# Reading a nanobody interface with ZNRF1

The target, from the protostome E3 ubiquitin-protein ligase ZNRF1: MAGVRWRVADRAGSYLCNGLKCPICSKLVLPDDIECHLVMCLTRPRISYNEDVLTEDKGECVICFEDLQQGDTIARLPCLCVYHKPCIDQWFDVNRSCPEHPID

The starting binder, a nanobody: QVQLVESGGGLVQAGGTLKLSCAASGSDDPPFSQAWYRQAPGKQRELVASILSGGTTTYADSVKGRFTISKDNAENTLYLRMNSLKPEDTAVYYCKAGAPVHHLLVHYWGQGTQVTVSS

Folding the sequences together gives this model.
Amino acid sequence: MAGVRWRVADRAGSYLCNGLKCPICSKLVLPDDIECHLVMCLTRPRISYNEDVLTEDKGECVICFEDLQQGDTIARLPCLCVYHKPCIDQWFDVNRSCPEHPID
Amino acid sequence: QVQLVESGGGLVQAGGTLKLSCAASGSDDPPFSQAWYRQAPGKQRELVASILSGGTTTYADSVKGRFTISKDNAENTLYLRMNSLKPEDTAVYYCKAGAPVHHLLVHYWGQGTQVTVSS
């Protein structure tokens, strides 16, 4: 079961924002709905990417704040965003979509 | 909403040491990525050091071997230990964090803390 500690609100504080925070997608979900929501989050396909080696310098990887430099191993997402492969892989451990583009 | 507050800046002689702190509030989870930036008068803000949730660190060439970034997730605090300070290190130092909000990586900045290194 992902994410153990959910802030109950007041616990009330952040929970006034619609319940418990999902550890997968960060949506606030009512306590009665959390198990069903987690199953849906765990089964949602993540977007794929093409792995490549960068052939010229590009700007910043917004995940780690470091430059994308020639020779870096990168991930190229369908939305055309580019990140260091290790950075996007860590992001996809807990997220399902591009850090910069909404999923719905 | 995440809030970042820097502290630990001040005036120090060249060759001295300072330790900056950045306390994060407004979230139960540690940020996904964290960094220190600095901005000297009349210059653009520059990355000094970064640290990812997995512990990987990076440093600007100008500070390698002198500065150490670290974090304490239990206290939700980011640190920058600065040794062998030079007048060129004089700047306002900013804390930056990246955290997921509604499936997006959102960046937050602190207010900054002044570091002045006298010769």
């Amino acid at each position: 079961m992902a994410g153990v500690r959910w802030r109950v609100a007041d616990r009330a504080g952040s929970y006034l924002c619609n319940g418990l925070k999902c550890p997968i997608c960060s949506k606030l979900v009512l306590p009665d709905d959390i198990e069903c929501h987690l199953v849906m989050c765990l089964t949602r396909p993540r977007i794929s990417y093409n792995e490549d080696v960068l052939t010229e310098d590009k700007g910043e990887c917004v995940i780690c704040f470091e430059d994308l430099q020639q020779g870096d191993t990168i991930a190229r997402l369908p939305c055309l965003c580019v990140y260091h492969k290790p950075c996007i892989d860590q992001w996809f451990d807990v997220n399902r979509s591009c850090p910069e583009h909404p999923i719905d | 909403q995440v809030q970042l507050v820097e502290s630990g800046g001040g005036l120090v002689q060249a060759g001295g040491t300072l330790k900056l702190s950045c306390a994060a509030s407004g979230s139960d989870d540690p940020p996904f990525s964290q960094a220190w930036y600095r901005q000297a008068p009349g210059k653009q803000r520059e990355l000094v050091a970064s640290i990812l949730s997995g512990g990987t660190t990076t440093y600007a060439d100008s500070v390698k071997g002198r500065f150490t970034i670290s974090k304490d997730n239990a206290e939700n605090t980011l640190y920058l230990r600065m040794n062998s300070l030079k007048p060129e290190d004089t700047a306002v130092y900013y804390c930056k964090a990246g955290a997921p909000v509604h499936h997006l990586l959102v960046h937050y900045w602190g207010q900054g803390t002044q570091v002045t290194v006298s010769s």

The site includes target residues Glu60 to Glu66, a helix bearing Gln90 and Trp91, and loops around Cys25 and Pro99. Numbering is sequential along each chain rather than by an antibody scheme. All structures and binding effects here are inferred by computation, not observed. Each candidate is compared with its parent, the best design up to that point, and substitutions are always in the binder.

## The CDR1 edge and target Glu66

What does threonine in place of Ser27 do? This CDR1 serine has no steady contact with the target. The substitution is predicted to be neutral, and the parent stays. Threonine makes no lasting contact either, so its extra methyl group probably has nothing to act on.

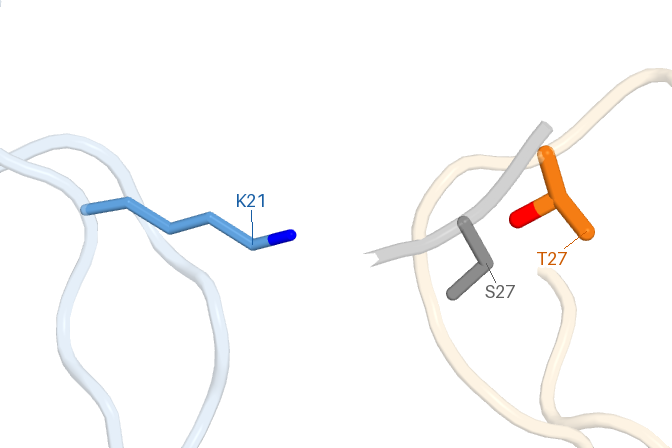
Threonine in place of Ser27 with target Lys21, showing the old side chain in gray, the new in orange and the target in blue. Each close-up shows one of several predicted models, with close polar atoms joined by dashes; the text follows the consensus of the predictions, so the two can differ.

How does aspartate fare in place of Ser50, which hydrogen-bonds from CDR2 to the backbone of target Cys64? The predicted effect is neutral. Aspartate rests against the like-charged target Glu66, which loses its hydrogen bond to binder Thr58. Binder His103 gains a bond to the backbone of target Ile24, perhaps offsetting the cost.

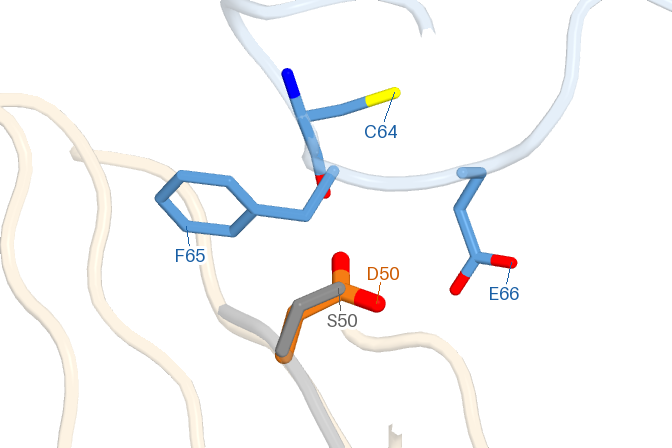
Aspartate in place of Ser50, with target Cys64, Phe65 and Glu66.

Thr58 in CDR2 touches and hydrogen-bonds to target Glu66, so what follows with asparagine in its place? This candidate is also predicted to be neutral. Asparagine keeps both interactions, suggesting that either small hydrogen-bond donor serves.

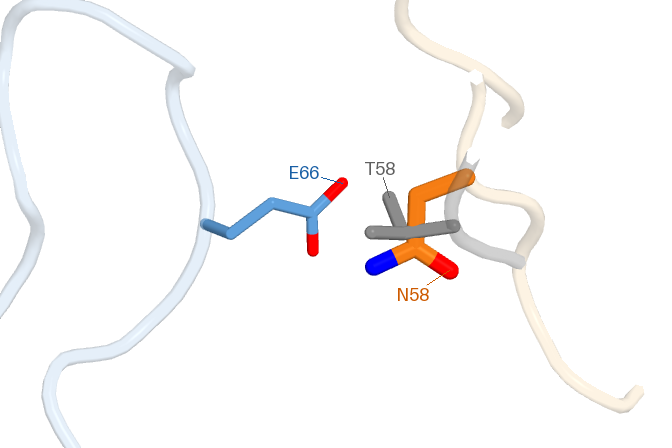
Asparagine in place of Thr58, with target Glu66.

## Around target Phe65

What happens with methionine in place of Gln34, arginine in place of Lys96 and isoleucine in place of Leu105? Gln34 in CDR1 grazes target Phe65, while Lys96 in CDR3 lies against it. Leu105 contacts target Val62, Ile63, Trp91 and Pro99, and shares a backbone hydrogen bond with that proline.

Together they are predicted to be beneficial, and this candidate becomes the parent. Arg96 keeps the Phe65 contact and adds a salt bridge to target Glu60. Met34 remains peripheral, and Ile105 keeps all of leucine's contacts except Ile63. The bridge may help, but no single substitution can be credited.

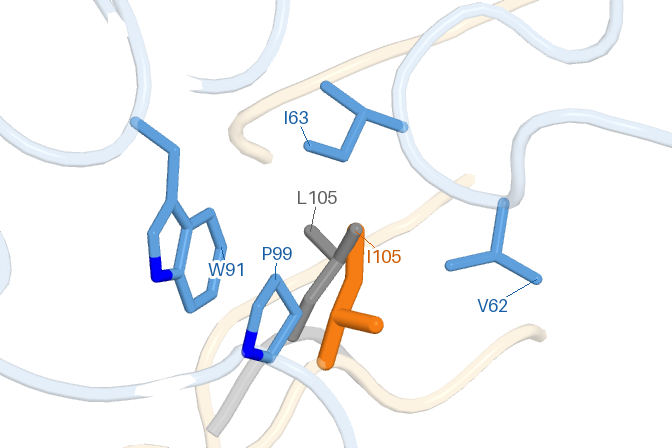
Isoleucine in place of Leu105, with target Val62, Ile63, Trp91 and Pro99.

What comes of glycine in place of Ala35, which sits against target Phe65? The change is predicted to be beneficial and is carried forward. Glycine hardly reaches the ring, but binder framework residue Tyr37 now meets it. Removing a methyl group may let the two aromatics settle together, although binder Asp29 loses its salt bridge to target Lys21.

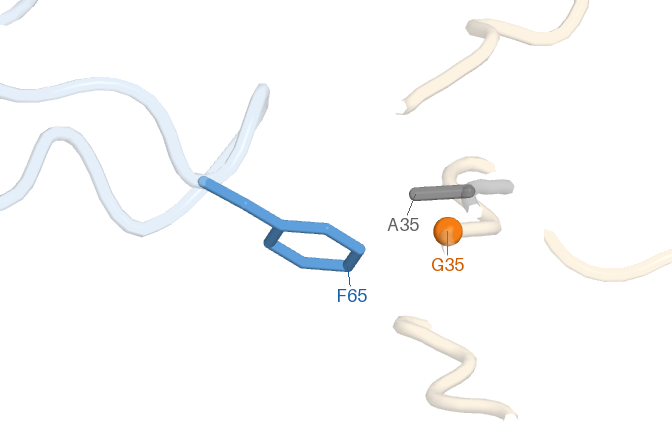
Glycine in place of Ala35, with target Phe65.

## The target helix and Cys64

Gly54 in CDR2 only brushes target Gln90, so how does isoleucine do in its place? The prediction is deleterious. Isoleucine presses against Gln90, but binder His107 loses its hydrogen bond to the backbone of target Val62. The branched side chain may stiffen the loop or nudge the binder out of position.

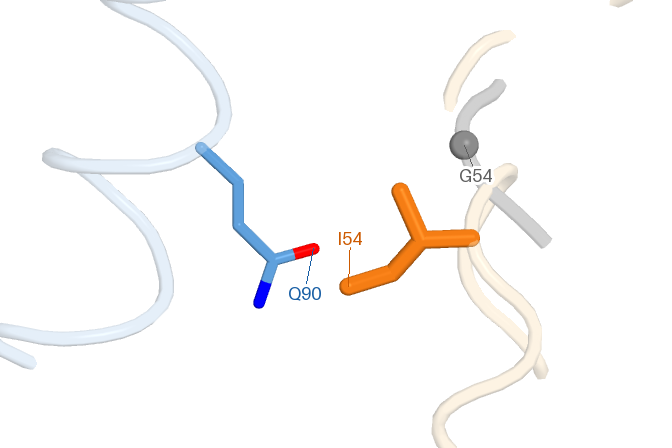
Isoleucine in place of Gly54, with target Gln90.

What about isoleucine in place of Pro100, the CDR3 residue lying on target Trp91? This is predicted to be beneficial, giving a new parent. Isoleucine touches the same tryptophan, so the contacts alone do not explain the gain. It may cover the ring better or free the loop from proline's constraint.

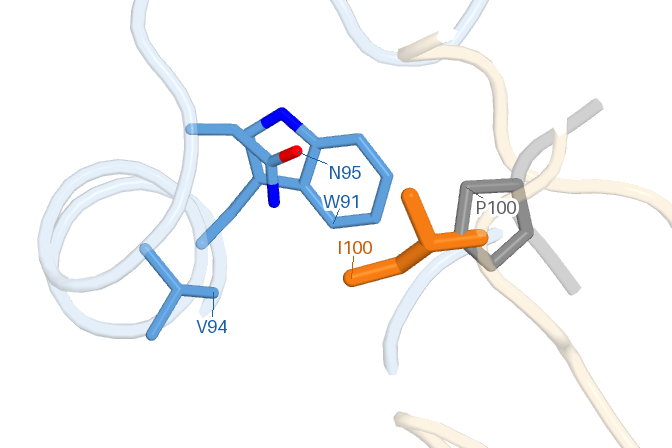
Isoleucine in place of Pro100, with target Trp91, Val94 and Asn95.

How does threonine behave in place of Ser50, still bonded to the backbone of target Cys64? A neutral effect is predicted, and serine stays. Threonine trades that bond for contact with target Phe65. Binder Thr58 packs less closely on target Glu66, and binder His103 loses its bond to the backbone of target Cys25. As with aspartate, serine's own bond appears dispensable.

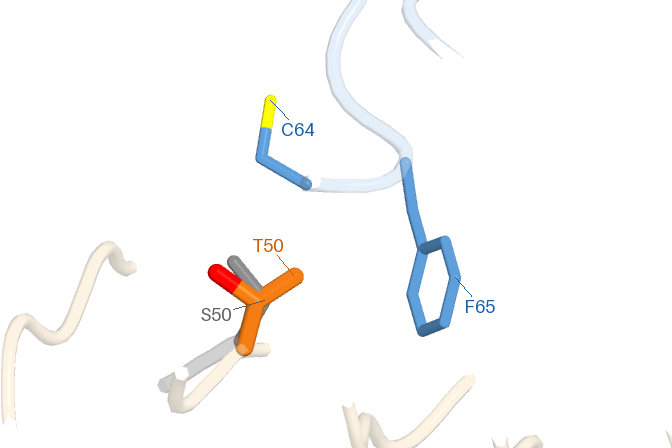
Threonine in place of Ser50, with target Cys64 and Phe65.

And arginine in place of that same Ser50, beside target Cys64? It is predicted to be strongly deleterious. Arginine keeps the backbone bond, leans on Cys64 and forms a salt bridge with target Glu66, while binder Leu52 loses touch with target Ile63. Since smaller residues are tolerated, crowding seems the likely cause, despite the complementary charge.

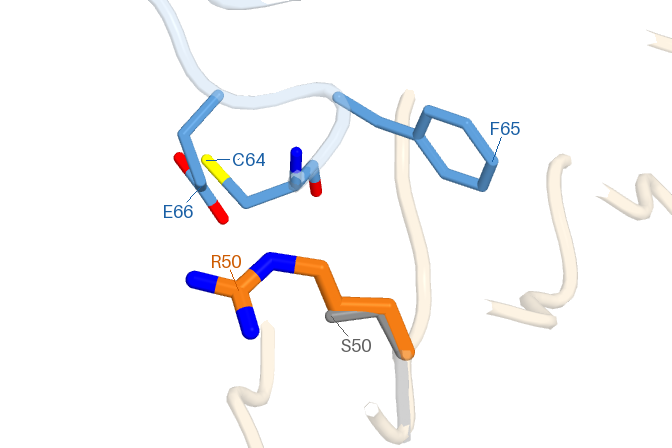
Arginine in place of Ser50, with target Cys64, Phe65 and Glu66 and the parent overlaid on the candidate's pose.

## Along target Glu60 to Phe65

What results from glutamate in place of Met34, alanine in place of Gly35 and lysine in place of Arg96? The first two parent residues skim target Phe65, while Arg96 contacts it and pairs with target Glu60.

The set is predicted to be deleterious. Glu34 stays peripheral, and Lys96 keeps both interactions, so the bridge does not require arginine. Ala35 regains Phe65 as binder Tyr37 loses it, and binder Ser50 loses its backbone bond. This fits the earlier preference for glycine, though the other substitutions may contribute.

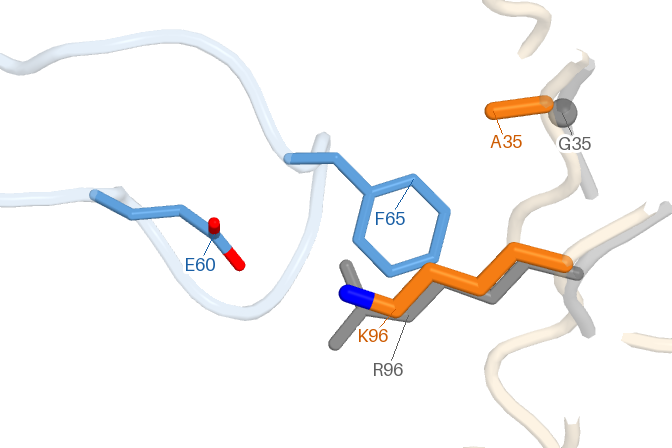
Lysine in place of Arg96 and alanine in place of Gly35, with target Glu60 and Phe65.

Ile105 touches target Val62, Trp91 and Pro99, so what does leucine do in its place? The swap is predicted to be neutral, and isoleucine is retained. Leucine keeps the backbone bond to Pro99 and adds target Ile63, while binder His103 loses its bond to target Cys25. Either aliphatic shape seems to suit this hydrophobic patch.

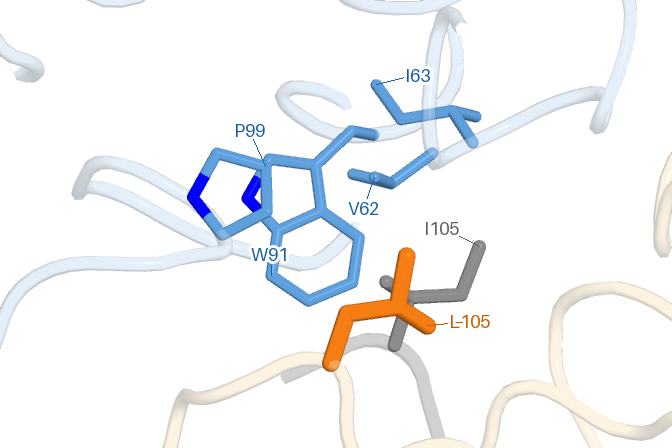
Leucine in place of Ile105, with target Val62, Ile63, Trp91 and Pro99.

What is the effect of tryptophan in place of Leu52, which contacts target Ile63, Cys64, Cys87 and Gln90? It is predicted to be deleterious. Tryptophan keeps the first three contacts and hydrogen-bonds to Gln90, but binder His107 loses its bond to target Val62. As at position 54, added bulk in CDR2 may displace the binder.

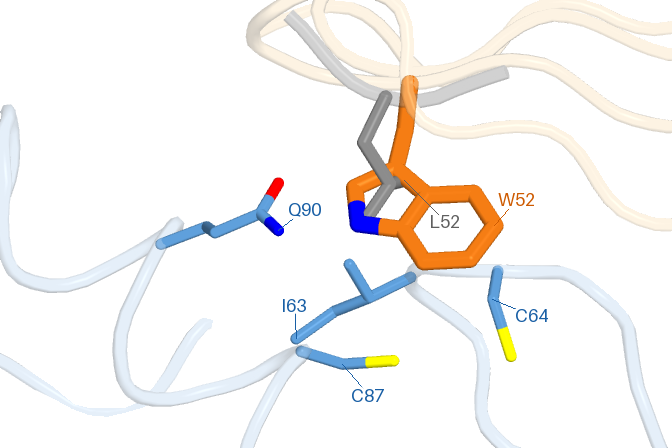
Tryptophan in place of Leu52, with target Ile63, Cys64, Cys87 and Gln90.

## Target Trp91 and the neighboring loops

How does CDR1 respond to tyrosine in place of Phe32, aspartate in place of Ser33 and asparagine in place of Met34? Phe32 nestles among target Ile63, Gln90, Trp91 and Val94. Ser33 bonds to the Ile63 backbone and touches target Phe65, which Met34 only grazes.

The combination is predicted to be strongly deleterious, and no reliable binding arrangement emerges. Greater polarity against a largely hydrophobic surface is a plausible cause, but the three effects cannot be separated.

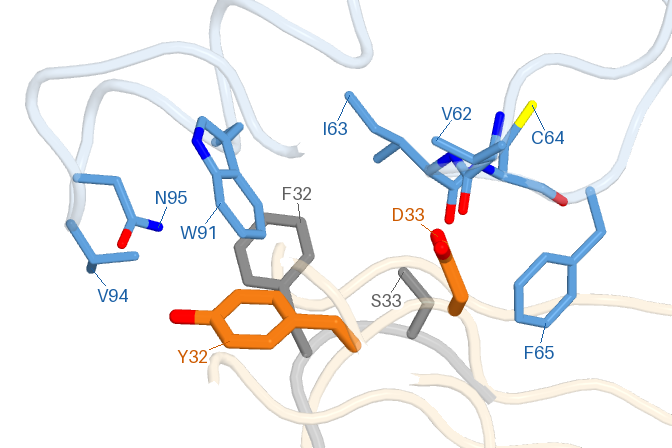
Tyrosine in place of Phe32 and aspartate in place of Ser33, overlaid on the parent's pose with target residues including Ile63, Phe65 and Trp91.

What follows from histidine in place of Phe32, serine in place of Arg96 and methionine in place of His102? Besides the Phe32 contacts just described, the parent has Arg96 against target Glu60 and Phe65, and His102 bonded to target Lys21 and touching target Ser26.

Here too the prediction is strongly deleterious, with the binder's placement uncertain. Histidine is more polar than phenylalanine, serine cannot form a salt bridge, and methionine bonds poorly to lysine. Any of these could matter.

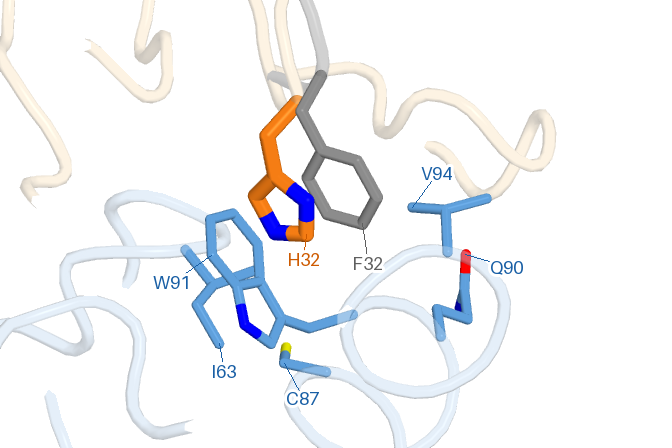
Histidine in place of Phe32, overlaid on the parent's pose with target Ile63, Cys87, Gln90, Trp91 and Val94.

What about phenylalanine in place of Tyr59, leucine in place of Ile100 and proline in place of Leu104? Tyr59 just reaches target Glu66, Ile100 rests on target Trp91, and Leu104 lies along target Pro99, Glu100 and His101.

This candidate is predicted to be strongly deleterious. All three new residues make only glancing contact. Binder His103 lets go of target Cys25 and Ile103, though binder Asp29 regains target Lys21. A loosened CDR3 is a likely explanation, without singling out one substitution.

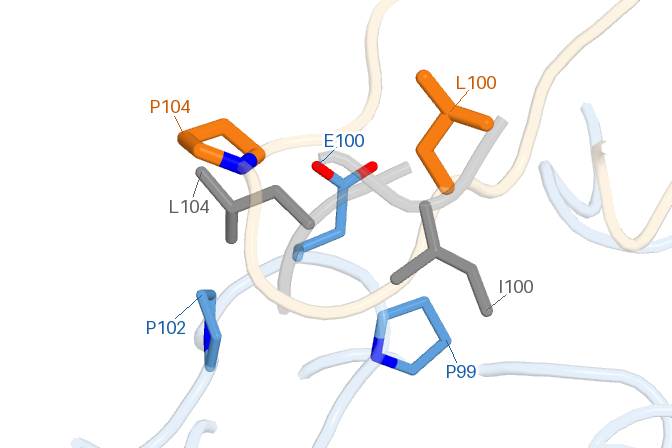
Proline in place of Leu104 and leucine in place of Ile100, with target Pro99, Glu100 and Pro102 and the parent overlaid on the candidate's pose.

What does tyrosine in place of Phe32 do alone, amid target Ile63, Gln90, Trp91 and Val94? The single change is predicted to be strongly deleterious. Tyrosine touches Trp91 and bonds to its backbone but loses the other three contacts, and binder His103 leaves target Ile103. Accommodating the hydroxyl probably pulls the ring out of its niche.

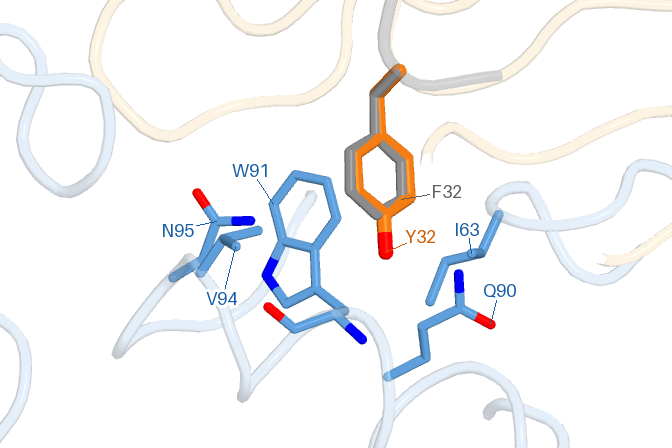
Tyrosine in place of Phe32, with target Ile63, Gln90, Trp91, Val94 and Asn95 and the parent overlaid on the candidate's pose.

How does CDR3 take phenylalanine in place of Ile100 and valine in place of both His103 and Leu104? Ile100 meets target Trp91, and Leu104 lines target Pro99 to His101. His103 bonds to the backbones of target Ile24 and Cys25 and touches target Ile103.

The predicted effect is strongly deleterious, leaving no dependable model of the complex. Valine's side chain cannot supply histidine's hydrogen bonds, though the size changes on either side could also be responsible.

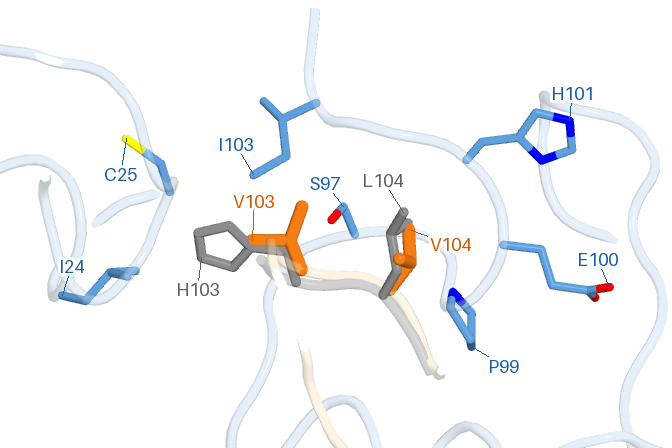
Valine in place of His103 and Leu104, overlaid on the parent's pose with target residues including Ile24, Cys25, Pro99 and His101.

What happens with lysine in place of Ile105, against target Val62, Trp91 and Pro99? Lysine is predicted to be strongly deleterious, and the binder cannot be placed with confidence. Burying a charge among these nonpolar side chains is probably costly.

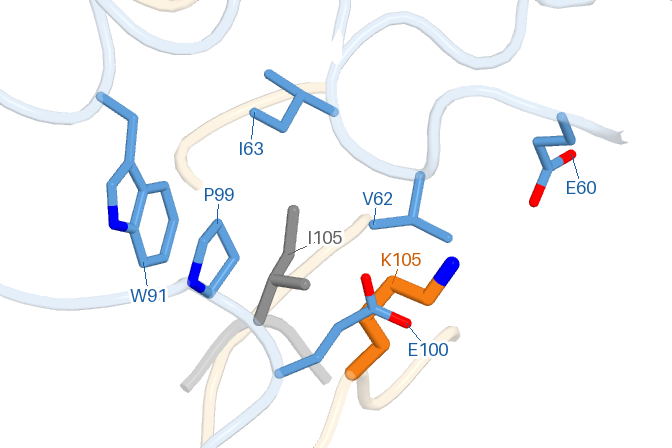
Lysine in place of Ile105, overlaid on the parent's pose with target residues including Val62, Trp91 and Pro99.

And tyrosine in place of Ile105, facing the same three target residues? The prediction is deleterious, though less severely. Tyrosine keeps those contacts but bonds to the Val62 backbone instead of Pro99. Binder Leu104 gains target Pro102, while binder Thr58 loses its bond to target Glu66 and binder His103 packs less well. The larger ring likely shifts the loop.

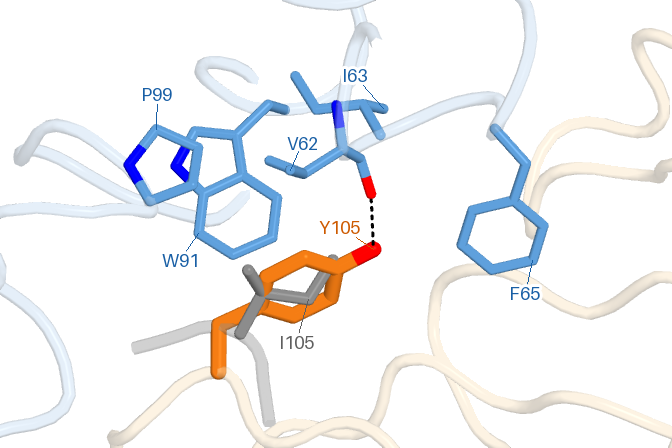
Tyrosine in place of Ile105, with target Val62, Ile63, Phe65, Trp91 and Pro99 and the parent overlaid on the candidate's pose.

## The whole interface

The best design overall carries Met34, Gly35, Arg96, Ile100 and Ile105: QVQLVESGGGLVQAGGTLKLSCAASGSDDPPFSMGWYRQAPGKQRELVASILSGGTTTYADSVKGRFTISKDNAENTLYLRMNSLKPEDTAVYYCRAGAIVHHLIVHYWGQGTQVTVSS

It is predicted to be a large improvement on the start, with moderate confidence in the modelled interface.

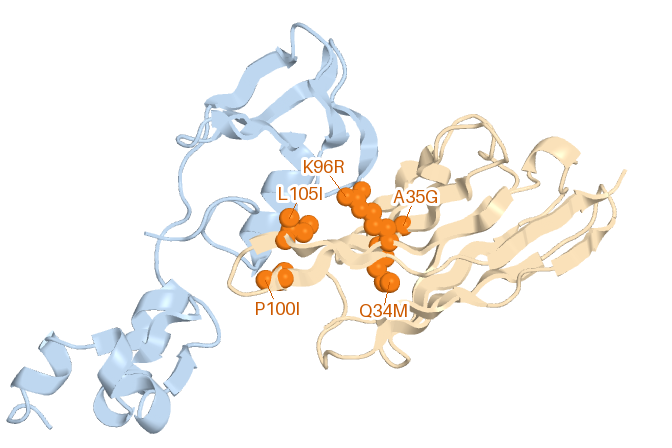
The final complex, with the target pale blue, the binder pale orange and side chains that differ from the start as orange spheres.

The predictions favor closely fitted nonpolar side chains around target Ile63 and Trp91: phenylalanine at binder position 32, leucine at 52, isoleucine at 100, and isoleucine or leucine at 105. At target Phe65, they favor glycine at binder position 35, apparently making room for Tyr37, with a basic residue at 96 reaching target Glu60.

The best model also has binder Ser33, His103 and His107 bonding to the target backbone, His102 bonding to target Lys21, and Leu104 lining the Pro99 loop, though none of these is tested alone. Small polar residues suit binder positions 50 and 58.

The predictions argue against added bulk at binder positions 50, 52 and 54, a ring hydroxyl at 32, and lysine or tyrosine at 105. On this target, a new hydrogen bond or salt bridge appears to be worth little if it disturbs the surrounding fit.